# Mutations in a minibinder against a Thermoanaerobaculum SCP2 domain-containing protein

Target, SCP2 domain-containing protein from Thermoanaerobaculum: MELAKLFSQEGGEALRAAINAQERWQKEAAGWTAALGLVVEQSAGSQALLVKLENGTCQEVRPVAEAELEHADFVLRGSESLWRGILSGQVDPVGAVFMGKLKVARGNVMALSARTGAARLLLETAKGVLEGLA

Starting binder: SEKERIVVRNLELYVEKGLRIIERAAEEYGAKSPRVLRAAEELKREAEILLDPVLEWMKREFGDDEEKRRRAEEAKRRILSAVEERIREIARRS

Backbone model:
Amino acid sequence: MELAKLFSQEGGEALRAAINAQERWQKEAAGWTAALGLVVEQSAGSQALLVKLENGTCQEVRPVAEAELEHADFVLRGSESLWRGILSGQVDPVGAVFMGKLKVARGNVMALSARTGAARLLLETAKGVLEGLA
Amino acid sequence: SEKERIVVRNLELYVEKGLRIIERAAEEYGAKSPRVLRAAEELKREAEILLDPVLEWMKREFGDDEEKRRRAEEAKRRILSAVEERIREIARRS
């Protein structure tokens, strides 16, 4: 339920602004250019968020149809309950990938290895944004 | 433990996917092309960066003892050795 607030135009813009304001992000994401997709599986389809990074700056975060992610560099796909666990801080996303629970539907996991700190910070920031939208 | 084996196996599968991408690029562009050589070096570095944090995470989540540490170090050595050998094999196919 609450995930829909993050996977919205308002939630996306809040995340974009919040992550760019993080001093740690400038270090973790330095030089990183990538398009990321976050996909939540639901009983009646999916919700997806596109995150566009350009040279360490988050340029855009917005809800998209899953089909719009065909050109993303990385797509992370998981159940709604998994994403709630990740965004609550109860589930480590790296562990979820290696347990096979969070699927890398697009992209090479090894290419994300140098950016795990940035990825974690993005998800931590998304948790804070989601809590603020309540 | 079963969870340890799942994590190690998935790690191996992800590394294998990376190696296959390099193999396909070597077939298309030539094994000695700058693009393929750079991709191979990047994969080696990416594997090295990833293995220690994943294995440390396993210790926290599944428990830590001497036998588990030994198995984790073996898995690390095996995976890095396989990456190195596979990259050398790709280079020989040119």

All structures and effects on binding were predicted by computer, not measured.

## Helix 1 beside target F98 and M99

The first mutant was N10Q, in helix 1 of the binder, where N10 lay against target F98 and hydrogen-bonded to its backbone. With N10Q, predicted binding weakened sharply, and the starting design remained the template. The mutant could not be placed on the target with confidence. Glutamine carries the same amide one methylene farther out, so the backbone hydrogen bond may have required the shorter reach of asparagine.

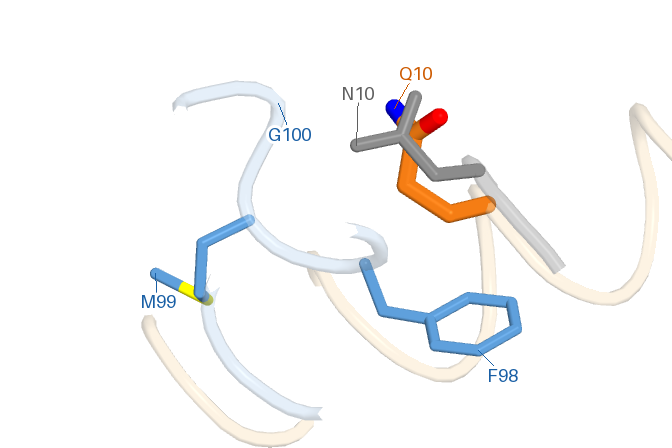
N10Q near target F98, M99 and G100, with the old side chain in gray, the new one in orange and target residues in blue. Only one of the repeated predictions is pictured each time, with dashes for its possible hydrogen bonds; a bond that most other predictions lack is treated as absent in the text.

I6L lay one turn earlier, where the isoleucine rested on target M99. With I6L, the modelled complex seemed more tightly bound, and this mutant became the template. L6 also rested on M99, while binder Y14 lost its hydrogen bond to the backbone of target V97. The contacts did not explain the gain, although leucine, which lacks a β-branch, generally suits a helix better than isoleucine.

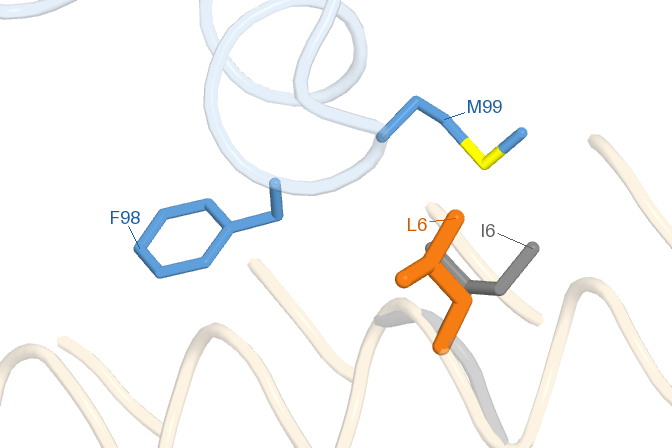
I6L beside target F98 and M99.

## Helix 2 beside target M110 and S113

L50R replaced a leucine in helix 2 that was seated against target F98, M110 and S113. By the model's reckoning, the mutant was a far weaker binder than the template, and it was discarded. No reliable binding pose emerged. A charged guanidinium group was probably too costly to bury between the nonpolar side chains of F98 and M110.

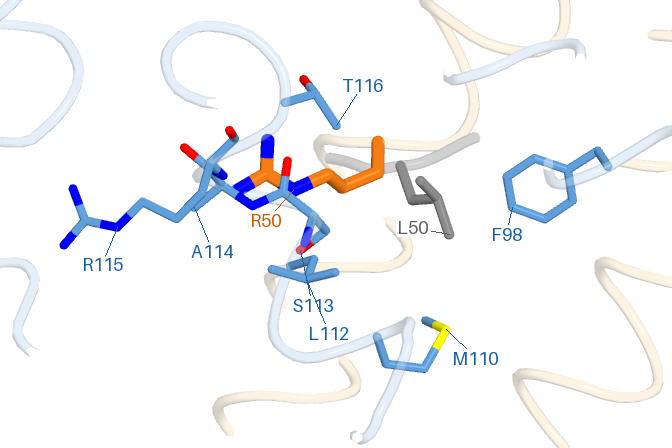
L50R, laid onto the template's pose, with target F98, M110 and L112 through T116.

E46L altered a glutamate that leaned on target M110 and formed a hydrogen bond from its own backbone to target S113. The mutation was expected to weaken binding and was not retained. L46 still met M110, but the hydrogen bond disappeared, as did the contacts of binder I21 with target N108 and binder I49 with target S113. These losses suggested that the binder had settled a little differently on the target.

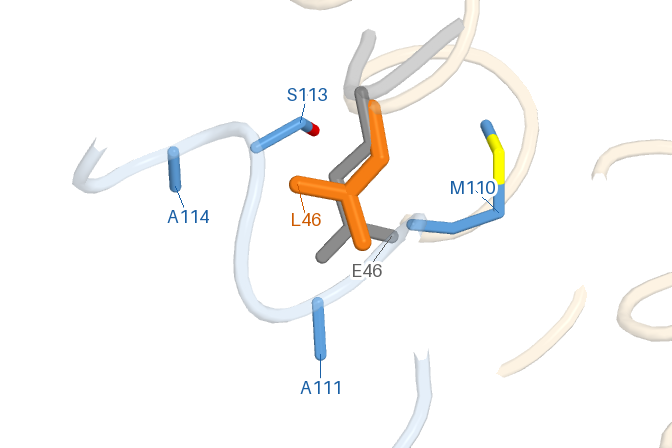
E46L with target M110, A111, S113 and A114.

## The later turns of helix 2, and helix 3

F62M changed a helix 2 phenylalanine that only grazed target M99. The mutant showed a loss of predicted affinity, so F62 was kept. M62 had no consistent contact with the target, although binder Y14 regained its hydrogen bond to target V97. So little of the interface was involved that the ring may have mattered more for the binder's own packing.

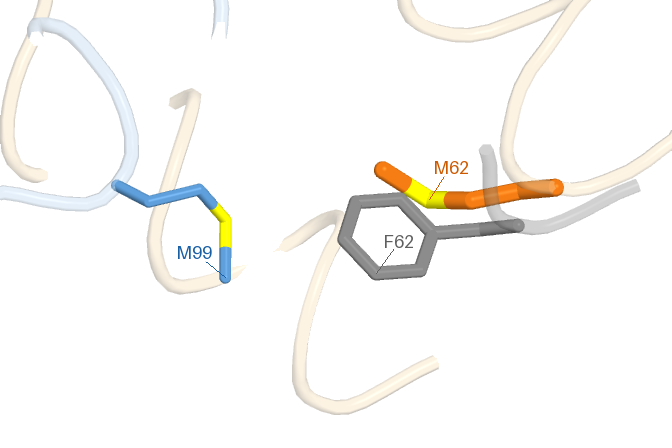
F62M near target M99.

W57F reduced the size of an aromatic side chain that covered target D92, G95 and M99. With W57F, predicted binding improved, and the template became I6L+W57F. F57 reached the same residues, and binder R60 gained a salt bridge with target D92. The smaller ring may have preserved the nonpolar contact while leaving the arginine room to approach the aspartate.

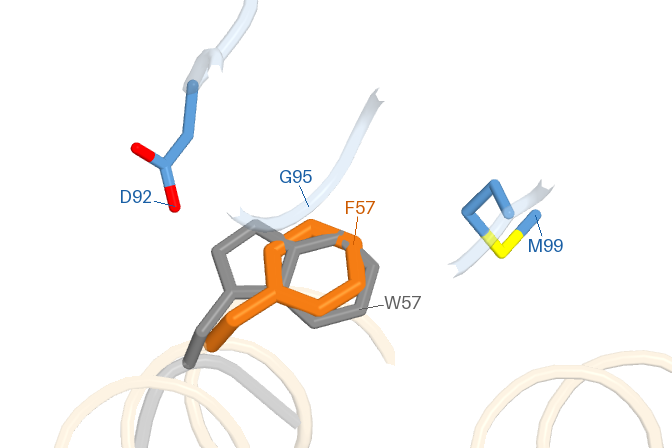
W57F against target D92, G95 and M99.

I87L lay in helix 3, at a position with no lasting target contact. With I87L, the modelled complex seemed about as tightly bound as before, and the template was unchanged. L87 likewise stayed clear of the target, as might be expected of a conservative exchange away from the interface.

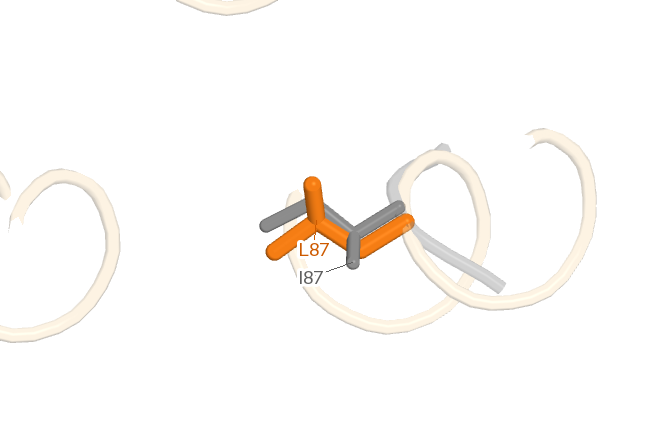
I87L, with no target residue close enough to be drawn.

P53G replaced a proline within helix 2 that lightly brushed target V94, T116 and R120. The model judged this mutant a much weaker binder than the template, and it was rejected. G53 only skimmed target F98, and contacts shifted elsewhere. Binder Y14 hydrogen-bonded to the target V97 backbone, binder E46 reached target A111, and binder F57 reached F98. In helix 1, N10 and L11 lost their packing on F98, and V7 lost that on target M99. Glycine may have made helix 2 too flexible where it crossed the target.

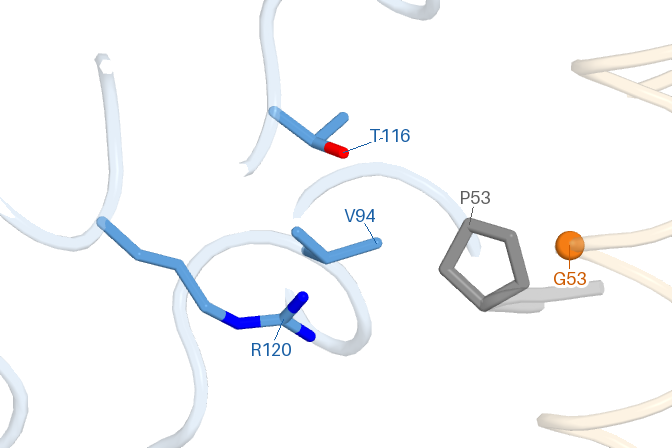
P53G with target V94, T116 and R120.

R60Q changed the helix 2 arginine that paired with target D92 but also lay near the like charge of target R120. It was expected to weaken binding and was not carried forward. Q60 made no persistent target contact. In this template, the salt bridge apparently outweighed any repulsion from R120.

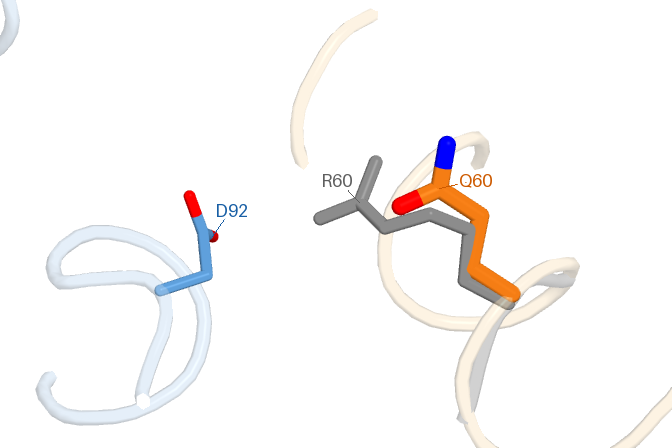
R60Q near target D92.

## Around target N108 and M110

E46K reversed the charge of a glutamate that, in the current template, rested on target M110. It brought a large loss of predicted affinity, and E46 was kept. K46 touched target M110 and A111 and made a backbone hydrogen bond to target S113, so the contacts did not account for the loss. Together with E46L, the result suggested a preference for negative charge here, although E46 had no salt bridge to the target.

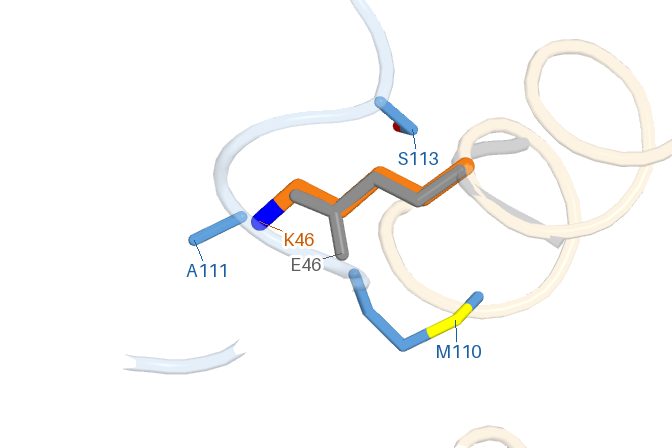
E46K with target M110, A111 and S113.

L43A shortened a helix 2 leucine that pressed against target M110. With L43A, computed binding improved, making I6L+L43A+W57F the template. A43 scarcely reached M110, but binder L19 now packed against it, and binder Y14 both contacted target V104 and hydrogen-bonded to its backbone. Binder F57 lost contact with target D92, and binder R60 no longer lay close to target R120. Removing bulk may have let helix 1 settle more favorably around the methionine.

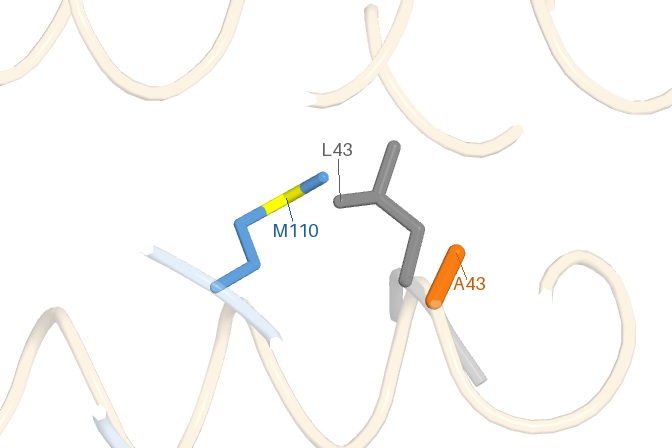
L43A beside target M110.

E46Y placed an aromatic ring where the glutamate now touched target M110 and A111, with a backbone hydrogen bond to target S113. With E46Y, the modelled complex seemed far more loosely bound, and the mutant was dropped. Y46 preserved all these contacts and added target A114, so broader contact was not sufficient. Leucine, lysine and tyrosine all lack a carboxylate, which may have contributed through longer-range electrostatics or by stabilizing the binder itself.

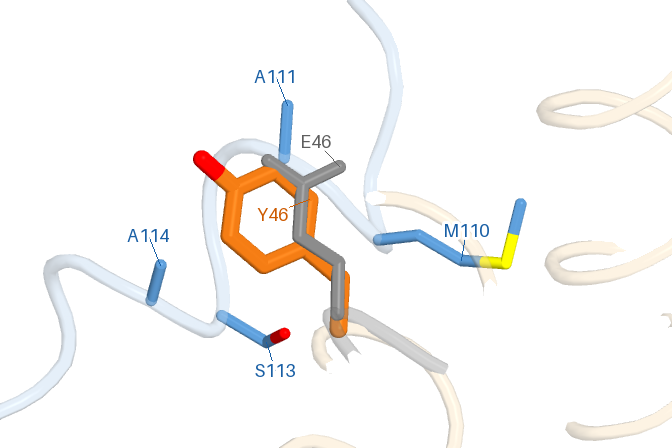
E46Y with target M110, A111, S113 and A114.

I21Y enlarged a helix 1 residue that sat against G107 and N108 in a target loop. By the model's reckoning, the mutant was a far weaker binder, and the template stood. Y21 retained N108 but lost G107. The long, rigid ring probably fitted this loop less closely than the compact isoleucine.

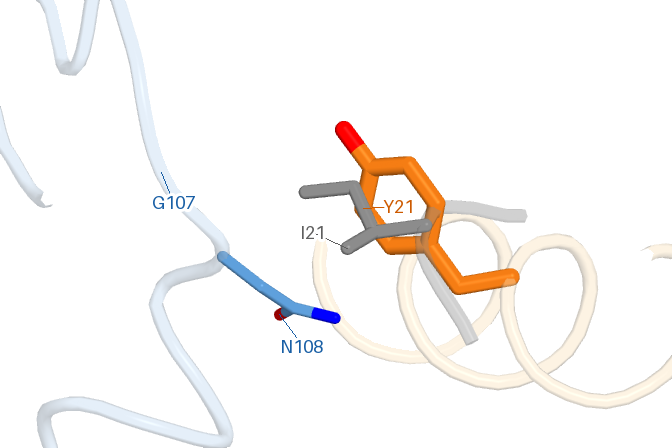
I21Y beside target G107 and N108.

V15W replaced a helix 1 valine in contact with target M110. It was expected to weaken binding greatly and was not adopted. The model found no dependable arrangement of the complex. The indole probably crowded M110, an interpretation consistent with the benefit of trimming binder L43 beside the same methionine.

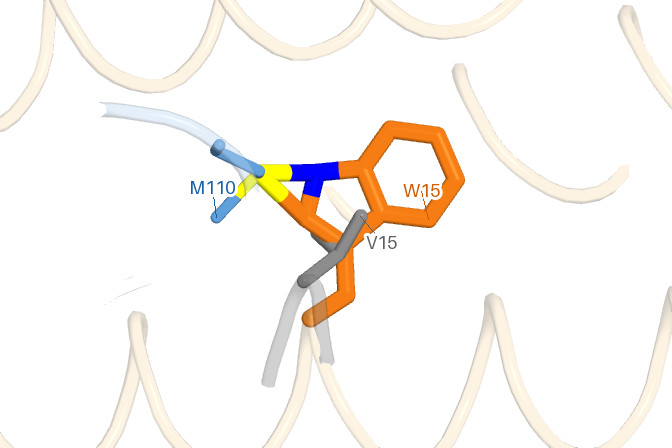
V15W beside target M110.

## Binder position 53

P53L changed the helix 2 proline, which in this template made only glancing contact with target V94. The mutant showed a gain in predicted affinity, and I6L+L43A+P53L+W57F became the template. L53 packed against target F98, S113 and T116. Binder F57 reached F98, and binder Y14 recovered its hydrogen bond to target V97, while V7, N10 and L11 in helix 1 lost the same packing as in P53G. Since P53G had shared these shifts with the opposite outcome, they were unlikely to explain the gain. The new packing or a more regular helix could have been responsible, as leucine restores the backbone NH that proline lacks.

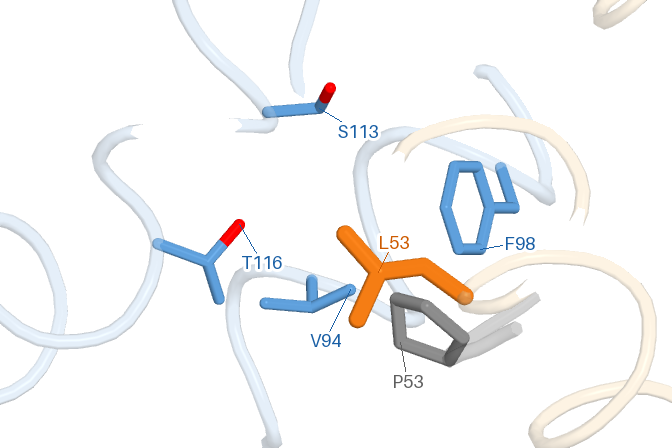
P53L with target V94, F98, S113 and T116.

L53A cut back the leucine that had just gained contact with target F98, S113 and T116. With L53A, predicted binding held about steady, and L53 stayed in the template. A53 only brushed target V94. Binder V7, N10 and L11 regained their packing, while the Y14 hydrogen bond to target V97 and the F57 contact with target F98 were lost. Leucine's added contacts thus seemed dispensable. Helix propensity offered an explanation for the whole series, since alanine and leucine favor helices whereas proline and glycine do not.

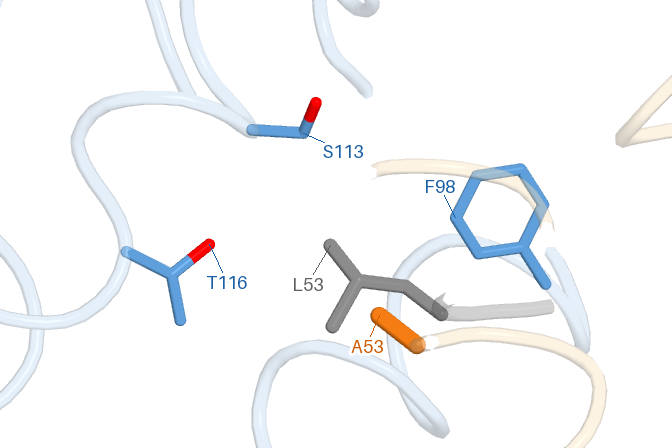
L53A with target F98, S113 and T116.

## The resulting interface

The best design overall was I6L+L43A+P53L+W57F. It was predicted to bind far better than the starting design, and its interface was modelled with confidence.

Final binder: SEKERLVVRNLELYVEKGLRIIERAAEEYGAKSPRVLRAAEEAKREAEILLDLVLEFMKREFGDDEEKRRRAEEAKRRILSAVEERIREIARRS

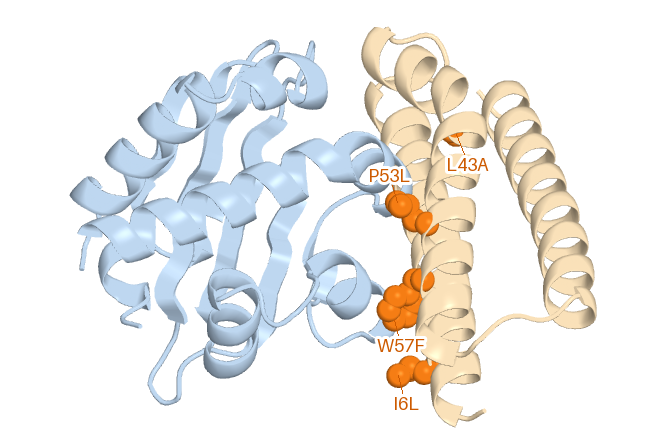
The final complex, with the target in pale blue, the binder in pale orange and the side chains that differ from the start as orange spheres.

The predictions favored a largely nonpolar face over target F98, M99 and M110. Binder L50, L53, V54 and F57 gathered around F98 from helix 2, joined by V7 from helix 1, while K3, L6 and F57 covered M99. Binder V15, L19, E46, A47 and L50 surrounded M110. Binder N10, Y14 and K17 supplied hydrogen bonds to the target backbone at F98, V97 and V104, respectively.

The preferred binder side chains were asparagine at 10, leucine at 6 and 50, compact aliphatic residues at 15 and 21, alanine at 43, glutamate at 46, a helix-forming residue at 53, and phenylalanine at 57 and 62. Arginine was favored at 60 when tested, although its salt bridge to target D92 was not among the final contacts. The predictions argued against a longer amide at 10, a buried charge at 50, glycine at 53, loss of the acid at 46, and large aromatic rings beside target M110 or the G107–N108 loop.